# Minibinder mutations against an Actinomycetes transcriptional repressor

Target, a transcriptional repressor from an Actinomycetes bacterium (possibly one domain of it): MNPTEVITQRLRAQGLRLTPQKRVVIGLLQNNTAHPTVDSLYENARQEVPSISRRTVYQTVNDLESMGEVTLLDLGTGSVRVDPNVEHPHHHMICSECGVVRDAVIDVSALTPSARDRRDFDVTDVEVNFRGVCRNCQDNGKTA

Starting design, a 71-residue minibinder: QRSEAEQQRNNQFLLQGMIDRAEQALKKQKGREARRLKRELKRLARAVKRGQLPFRQLRSFKKRARRFLNQ

Folding the sequences together gives this model.
């Protein structure tokens, strides 16, 4: 995700206004490695701007996605996740207990289908999702 | 945690935003491939209206549409 000043310039170039409320949402996504749900972004944004609407948060996320500043991820956890780490290819680890999502950097070059299986098929993307239990849930699962 | 119904509505809002922007990006495009992309996007929009959540298909669609638009 680009720095907020660059995003501001891009929004203005598209004729869009960067409101103070949208700036708060963008700031919450800067350097965010937690892959937040849009609802958790809303709850955090309300602590800084109590009057912010859910619609404003969702609209901001849609604007950022349309600009390529974030990716929306359906990781099978029920709620869509927001991934601001768009600069580098990466994959995900998903906790089946708490739904936490972490980046995984792996070499996927060997995950190409055989030339026979690719016949008449233009492969354009590979996505890898690892599912398991995070260390925090392993440590606390006995008390839950 | 959000109820399943709230999660569904929120997911549909995000998908509808992606669909609306793709429709706008393709609005002025002409030719066989543009017509094919518009038909596929219309199918995705109907799936969302019926309560389906085709995020993976829409993300794949968006990559193909971007490639077309950059020609």
């Amino acid at each position: 995700m680009n720095p907020t000043e660059v995003i501001t310039q891009r929004l203005r170039a598209q004729g869009l206004r960067l409101t103070p409320q949208k700036r708060v949402v963008i700031g919450l996504l800067q350097n965010n490695t937690a892959h937040p749900t849009v609802d958790s972004l809303y709850e955090n944004a309300r602590q800084e701007v109590p009057s912010i609407s859910r619609r404003t948060v969702y609209q901001t996320v849609n604007d950022l996605e349309s600009m390529g500043e974030v990716t929306l991820l359906d990781l099978g956890t029920g709620s869509v996740r927001v991934d601001p780490n768009v600069e580098h290819p990466h994959h995900h680890m998903i906790c089946s207990e708490c739904g936490v999502v972490r980046d995984a950097v792996i070499d996927v070059s060997a995950l190409t289908p055989s030339a026979r299986d690719r016949r008449d098929f233009d492969v354009t993307d590979v996505e890898v999702n690892f599912r398991g239990v995070c260390r925090n849930c392993q440590d606390n699962g006995k008390t839950a | 945690q959000r109820s399943e119904a709230e999660q569904q509505r929120n997911n549909q809002f995000l998908l509808q935003g992606m669909i609306d922007r793709a429709e706008q990006a393709l609005k002025k495009q002409k030719g066989r491939e543009a017509r094919r992309l518009k038909r596929e996007l219309k199918r995705l929009a109907r799936a969302v209206k019926r309560g389906q959540l085709p995020f993976r298909q829409l993300r794949s669609f968006k990559k193909r549409a971007r490639r077309f638009l950059n020609q």

The target site combines helical residues (V38, D39 and much of R54 to M67), a strand (T71 to L73) and loop residues including D74, G78 to V80 and E127. All structures and outcomes here are computed, not measured by experiment.

Each design mutates the current lead, initially the starting binder, which has no reliably predicted position on the target.

## L14A + F55Y

Binder L14 in helix 1 shrinks, and F55 in helix 3 gains a hydroxyl; neither has known contacts. L14A + F55Y is likely a setback. The binder remains unplaced, so contacts cannot explain why.

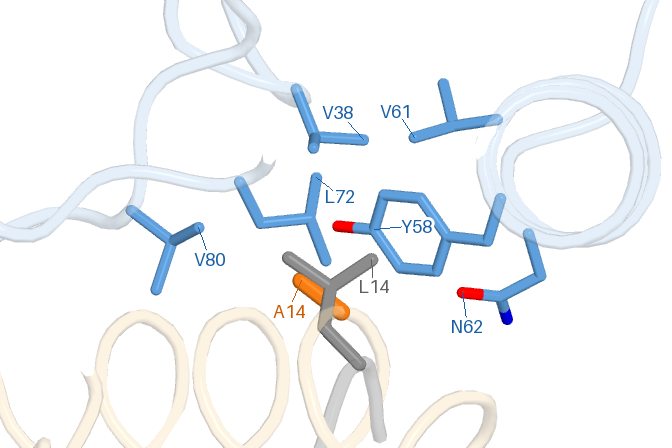
L14A beside target V38, Y58, V61 and V80, with the old side chain gray, the new one orange and target residues blue. In every panel, a dashed line is a polar contact in that particular model; the description keeps to bonds found in a majority of the models.

## L14S + R21N

Binder L14 becomes small and polar, while R21, also in helix 1, loses its charge. Placed in the still undocked lead, the pair shifts predicted binding unfavorably. No dependable pose emerges, and either mutation could be responsible.

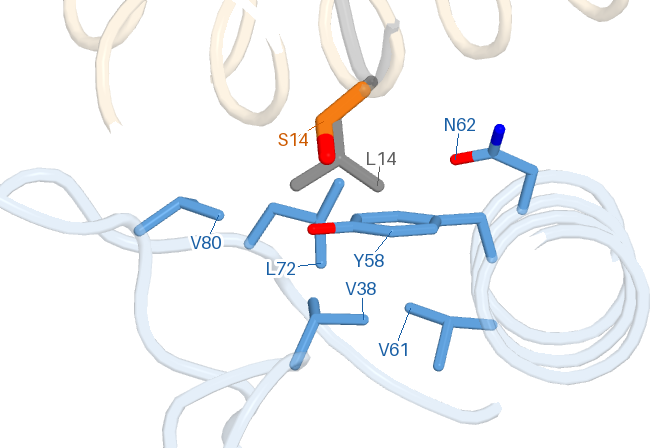
L14S beside target V38, Y58, V61 and V80.

## Q7H + K62M

Binder Q7 in helix 1 takes an imidazole ring, and K62 in helix 3 turns nonpolar; their partners are unknown. This variant's engagement with the target likely fades. Its placement stays uncertain, leaving the cause open.

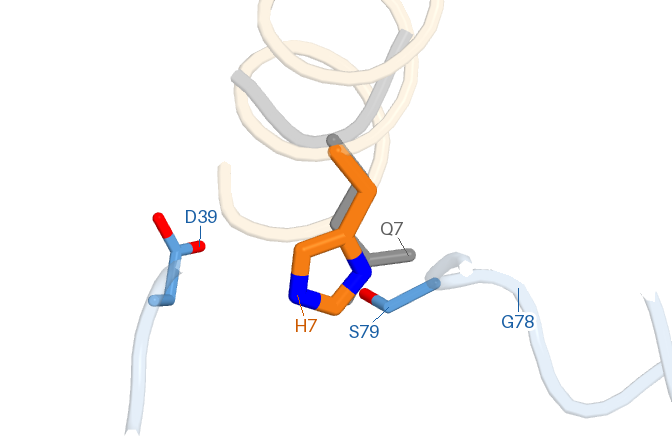
Q7H beside target D39, G78 and S79.

## N11M + L14T

In helix 1, still without assigned contacts, binder N11 becomes hydrophobic and L14 shorter and more polar. The binder bearing both is predicted to underperform the lead, again without a settled pose. Every L14 replacement so far has lost ground, hinting that its hydrophobic bulk matters, though each came with another mutation.

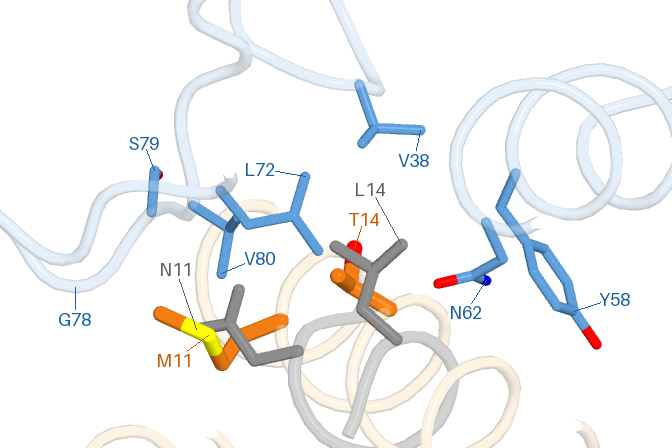
N11M + L14T beside target V38, Y58, G78 and V80.

## K62R

Binder K62, with no established partner, exchanges its amine for a guanidinium. The K62R variant shows greatly improved predicted binding and becomes the current lead.

The complex now has a credible pose, with R62 forming a salt bridge to target E65. Arginine's reach and broad hydrogen-bonding head may help settle that arrangement. Lysine is also positive, however, so this bridge does not fully explain the size of the gain.

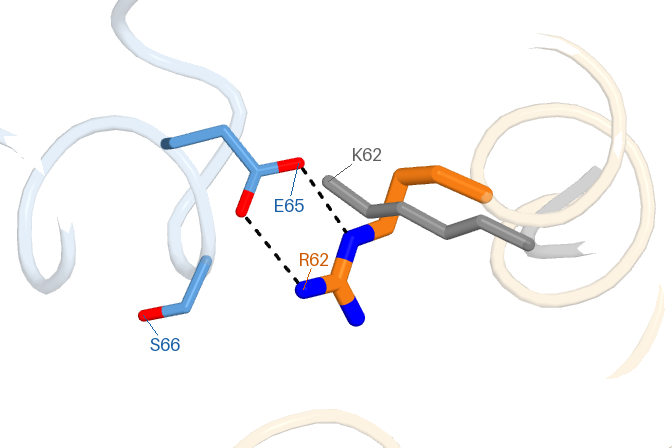
K62R beside target E65 and S66.

## Q8H + N10D

In helix 1, binder Q8 has no lasting target contact, while N10 hydrogen-bonds to target D39 and Y58 and rests against the Y58 ring. Q8H + N10D is likely an improvement, and both mutations carry forward.

H8 remains unengaged. D10 keeps its interactions with Y58 but gives up D39, as expected of a carboxylate. Binder L14 gains contact with target V61, and binder R2 loses a salt bridge to target E43. Helix 1 may seat better, but neither mutation can be credited alone.

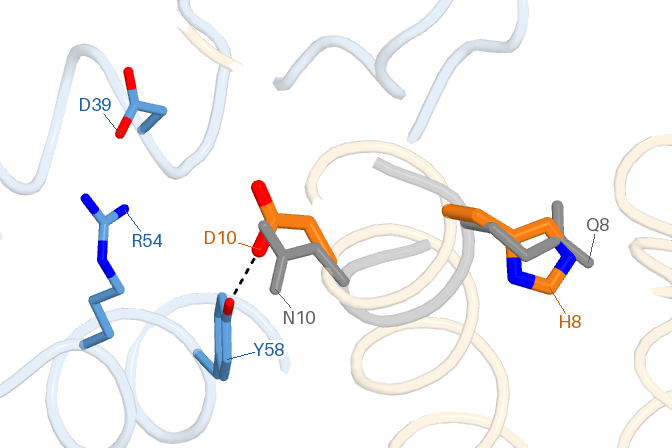
Q8H + N10D beside target D39, R54 and Y58.

## F13M + R66K

Binder F13 in helix 1 lies against target Y58. Binder R66 in helix 3 holds target E65 through a salt bridge and a backbone hydrogen bond. Placed in the lead, F13M + R66K leaves predicted binding about where it was and is not kept.

M13 still meets Y58, K66 lets go of the target, and binder D10 gains a salt bridge to target R54. Either the R66 contacts contribute little or the new bridge offsets them.

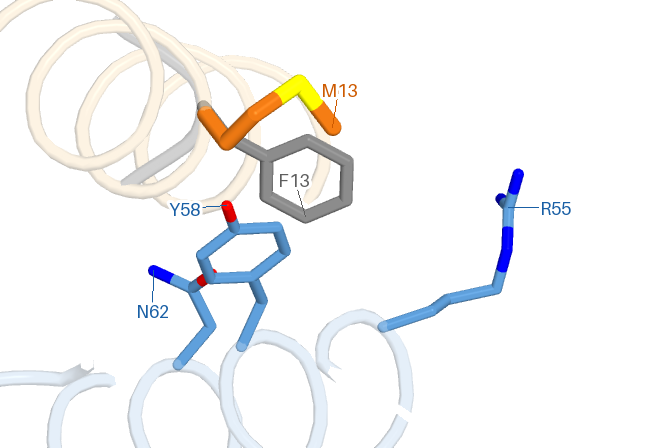
F13M beside target R55, Y58 and N62.

## F13M + K27A

The same replacement of binder F13, the partner of target Y58, now accompanies truncation of K27, a helix 1 residue off the interface. Engagement with the target likely remains steady, and the lead stands.

M13 covers Y58, A27 stays out of contact, and binder R62 adds a hydrogen bond to the backbone of target S66, without evident benefit.

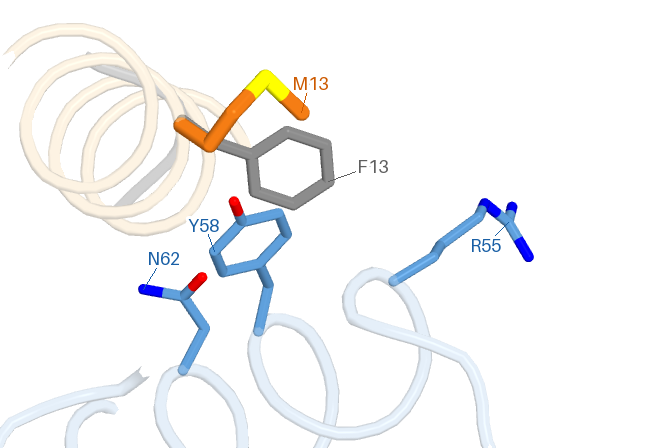
F13M beside target R55, Y58 and N62.

## F13M

Here the binder's phenylalanine against target Y58 is the only residue changed. The binder bearing F13M is predicted to perform like the lead, which keeps F13. Methionine preserves the contact, suggesting that Y58 accepts a sizable nonpolar neighbor without requiring aromatic stacking.

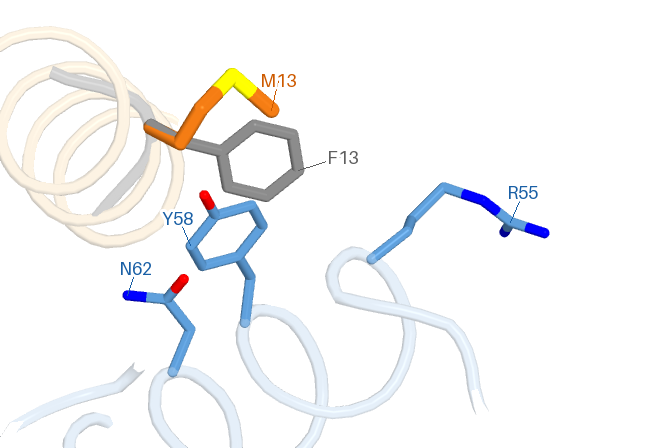
F13M beside target R55, Y58 and N62.

## I19V

Binder I19 in helix 1 has no persistent target partner, and valine shortens it by one carbon. The variant shows essentially unchanged predicted binding and is set aside. V19 also stays clear of the target, which probably explains the tolerance.

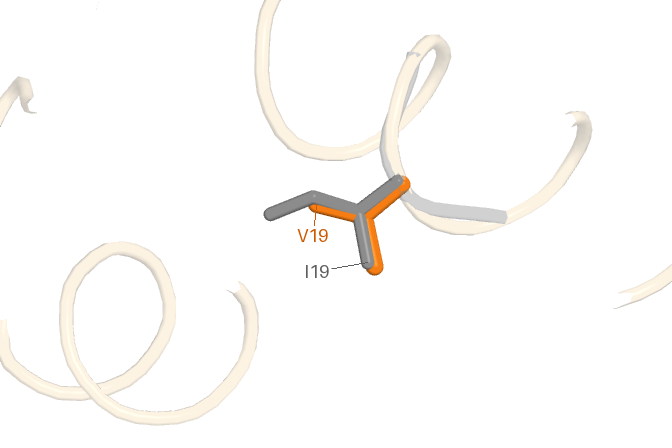
I19V, with no target residue near enough to draw.

## R2W + F55I

Binder R2, in the N-terminal loop, forms a salt bridge with target D39 but sits near the like-charged target R54. Binder F55 rests on target L72, L73, D74 and V80. R2W + F55I is likely a wash, so the lead stays.

W2 disengages, while I55 keeps the same neighbors, suggesting that this largely nonpolar patch also accepts an aliphatic side chain. Elsewhere, binder Q7 hydrogen-bonds to target S79 and binder D10 reaches target V38. Against that, binder E6 nears the like-charged target D39, and binder R21 and R66 release target N62 and E65, respectively. These changes may cancel.

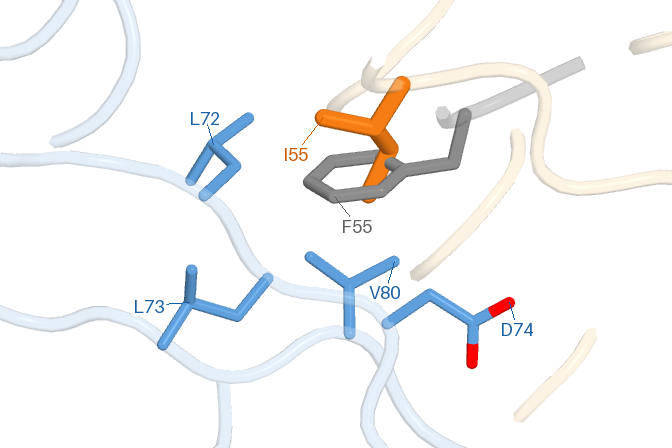
F55I beside target L72, L73, D74 and V80.

## Q7Y + R62T

Binder Q7 sits against target G78, and binder R62 lies along target E65 in a salt bridge. Placed in the lead, Q7Y + R62T shifts predicted binding sharply for the worse and is dropped.

Y7 only grazes target D39 and S79, and T62 retains a hydrogen bond to E65 without the charge pairing. Binder N11 loses target V80, while binder R2 settles against target R54. The missing charge and a bulky ring beside the target loop are both plausible causes.

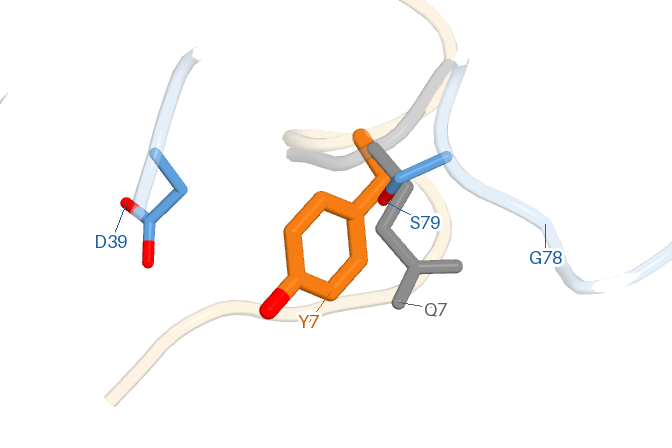
Q7Y beside target D39, G78 and S79.

## R2Y + R62K

Both binder arginines form salt bridges, R2 with target D39 and R62 with target E65. With R2Y + R62K, engagement likely holds steady, and the lead is retained.

Y2 lies against target T37, D39 and S79, and K62 keeps the E65 bridge. Binder D10 gains contact with target V38 and a bridge to target R54, while binder R66 loses its bridge to E65. Lysine thus appears adequate at 62 in this background, unlike in the starting design, perhaps because other contacts now support the pose.

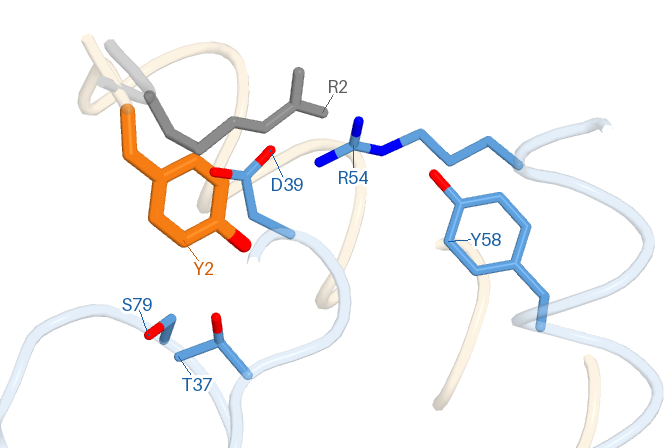
R2Y beside target T37, D39, R54, Y58 and S79.

## L14W + R56K

Binder L14 nestles among target V38, Y58, V61 and V80, with its backbone hydrogen-bonded to target N62. Binder R56 in helix 3 forms a salt bridge with target E127. The binder bearing L14W + R56K is predicted to fall far short of the lead and is discarded.

It no longer has a reliable pose. Tryptophan may overfill a pocket that leucine fits, although the shorter reach of K56 could contribute.

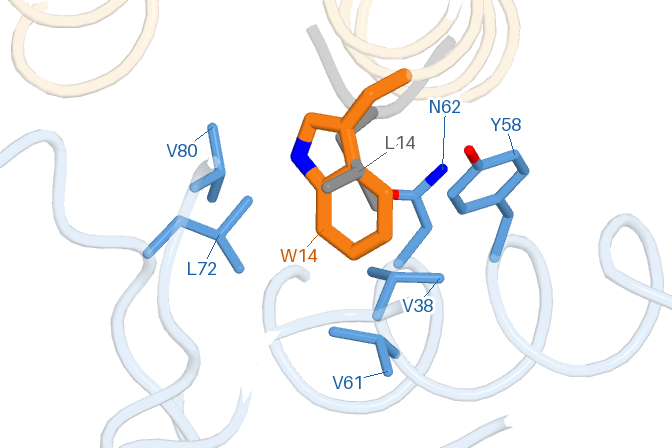
L14W beside target V38, Y58, V61 and V80.

## F13L + L14K

Binder F13 touches target Y58, and neighboring L14 occupies the hydrophobic pocket beside it. The F13L + L14K variant shows greatly reduced predicted binding and is not kept.

The pose again becomes uncertain. Burying a charge among valines should be costly, and position 13 tolerates methionine, so L14K is the likelier cause, though it is not isolated.

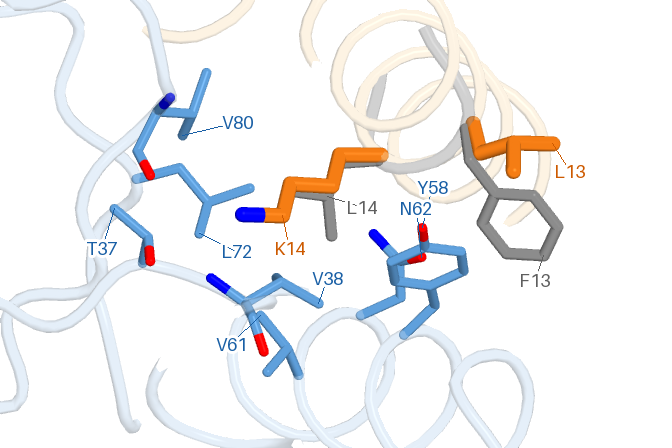
F13L + L14K laid onto the lead's pose, beside target V38, Y58, V61 and V80.

## K28G

Binder K28 sits in a loop without a steady target partner, and glycine removes its side chain. K28G is likely a wash and does not carry forward. G28 makes no contact either, and the loop apparently tolerates the added flexibility.

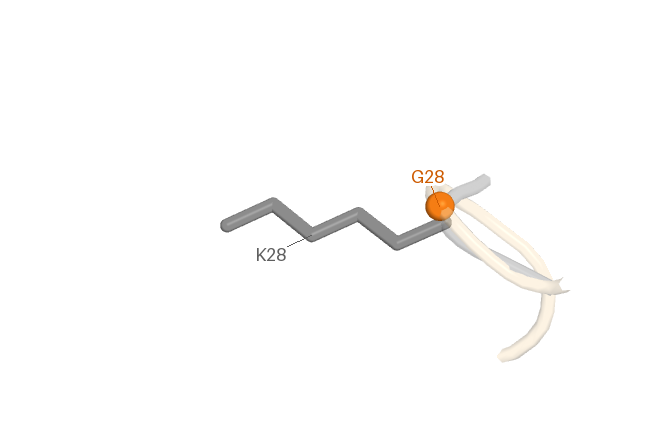
K28G, with no target residue near enough to draw.

## E4P + P54V

Binder E4 lies at the start of helix 1 and P54 in the loop before helix 3; neither holds the target. Placed in the lead, E4P + P54V shifts predicted binding favorably, and both mutations are kept.

The new residues also stay off the target. Binder D10, F13 and R62 gain contact with target V38, Q59 and S66, respectively. Binder N11 and L14 no longer press against target V80, and binder R66 loses its salt bridge. Proline suits a helix's first turn and valine frees the loop backbone, so the helices may reseat, but the contacts do not clearly explain the gain.

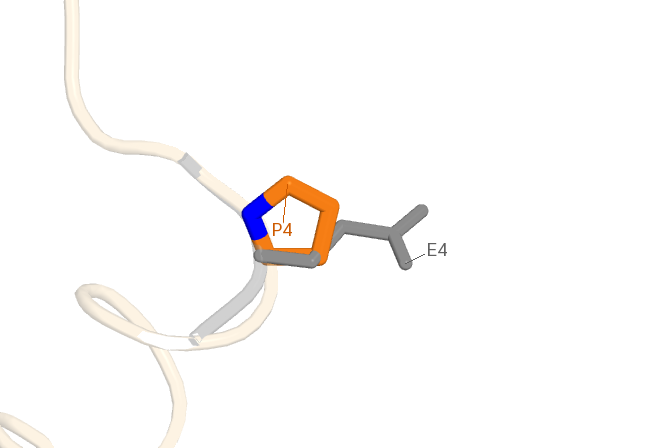
E4P, with no target residue near enough to draw.

## The resulting design

The best design carries E4P + Q8H + N10D + P54V + K62R. It has a confidently modelled interface and far better predicted binding than the start.

Final sequence: QRSPAEQHRDNQFLLQGMIDRAEQALKKQKGREARRLKRELKRLARAVKRGQLVFRQLRSFRKRARRFLNQ

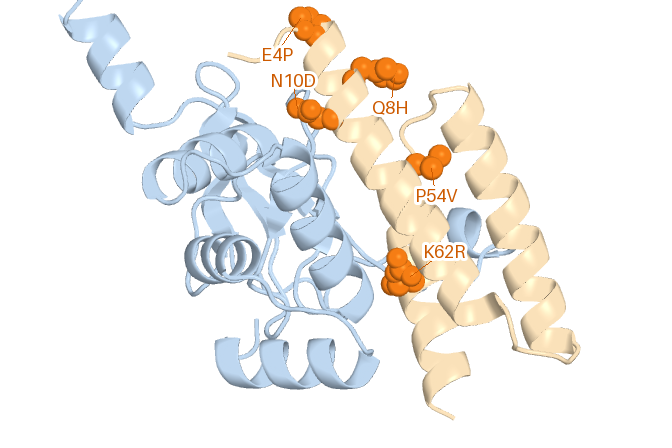
The final complex, with the target pale blue, the binder pale orange and side chains that differ from the start as orange spheres.

## What this target wants

The predictions favor a hydrophobic center on binder helix 1: leucine at 14 against target V38 and V61, and phenylalanine or methionine at 13 against target Y58. Binder M18 and F55 extend that surface to target L72, and isoleucine appears acceptable at 55.

Around this center, the modelled interface uses polar side chains. Binder D10 hydrogen-bonds to target Y58, N11 to the backbone of target G78 and V80, and Q7 rests on G78. Positive residues meet the target's acids: binder R21 with D63, R56 and R59 with E127, and R62 with E65. Position 62 has the strongest support, with arginine the safer choice. The salt bridges from binder R2 and R66 look dispensable, and positions 19, 27 and 28 tolerate the substitutions tried.

The predictions argue against making position 14 smaller, polar, charged or much larger, and against removing the charge at 62 while placing a ring at 7. All of these warnings come from paired mutations, so the individual causes remain inferred.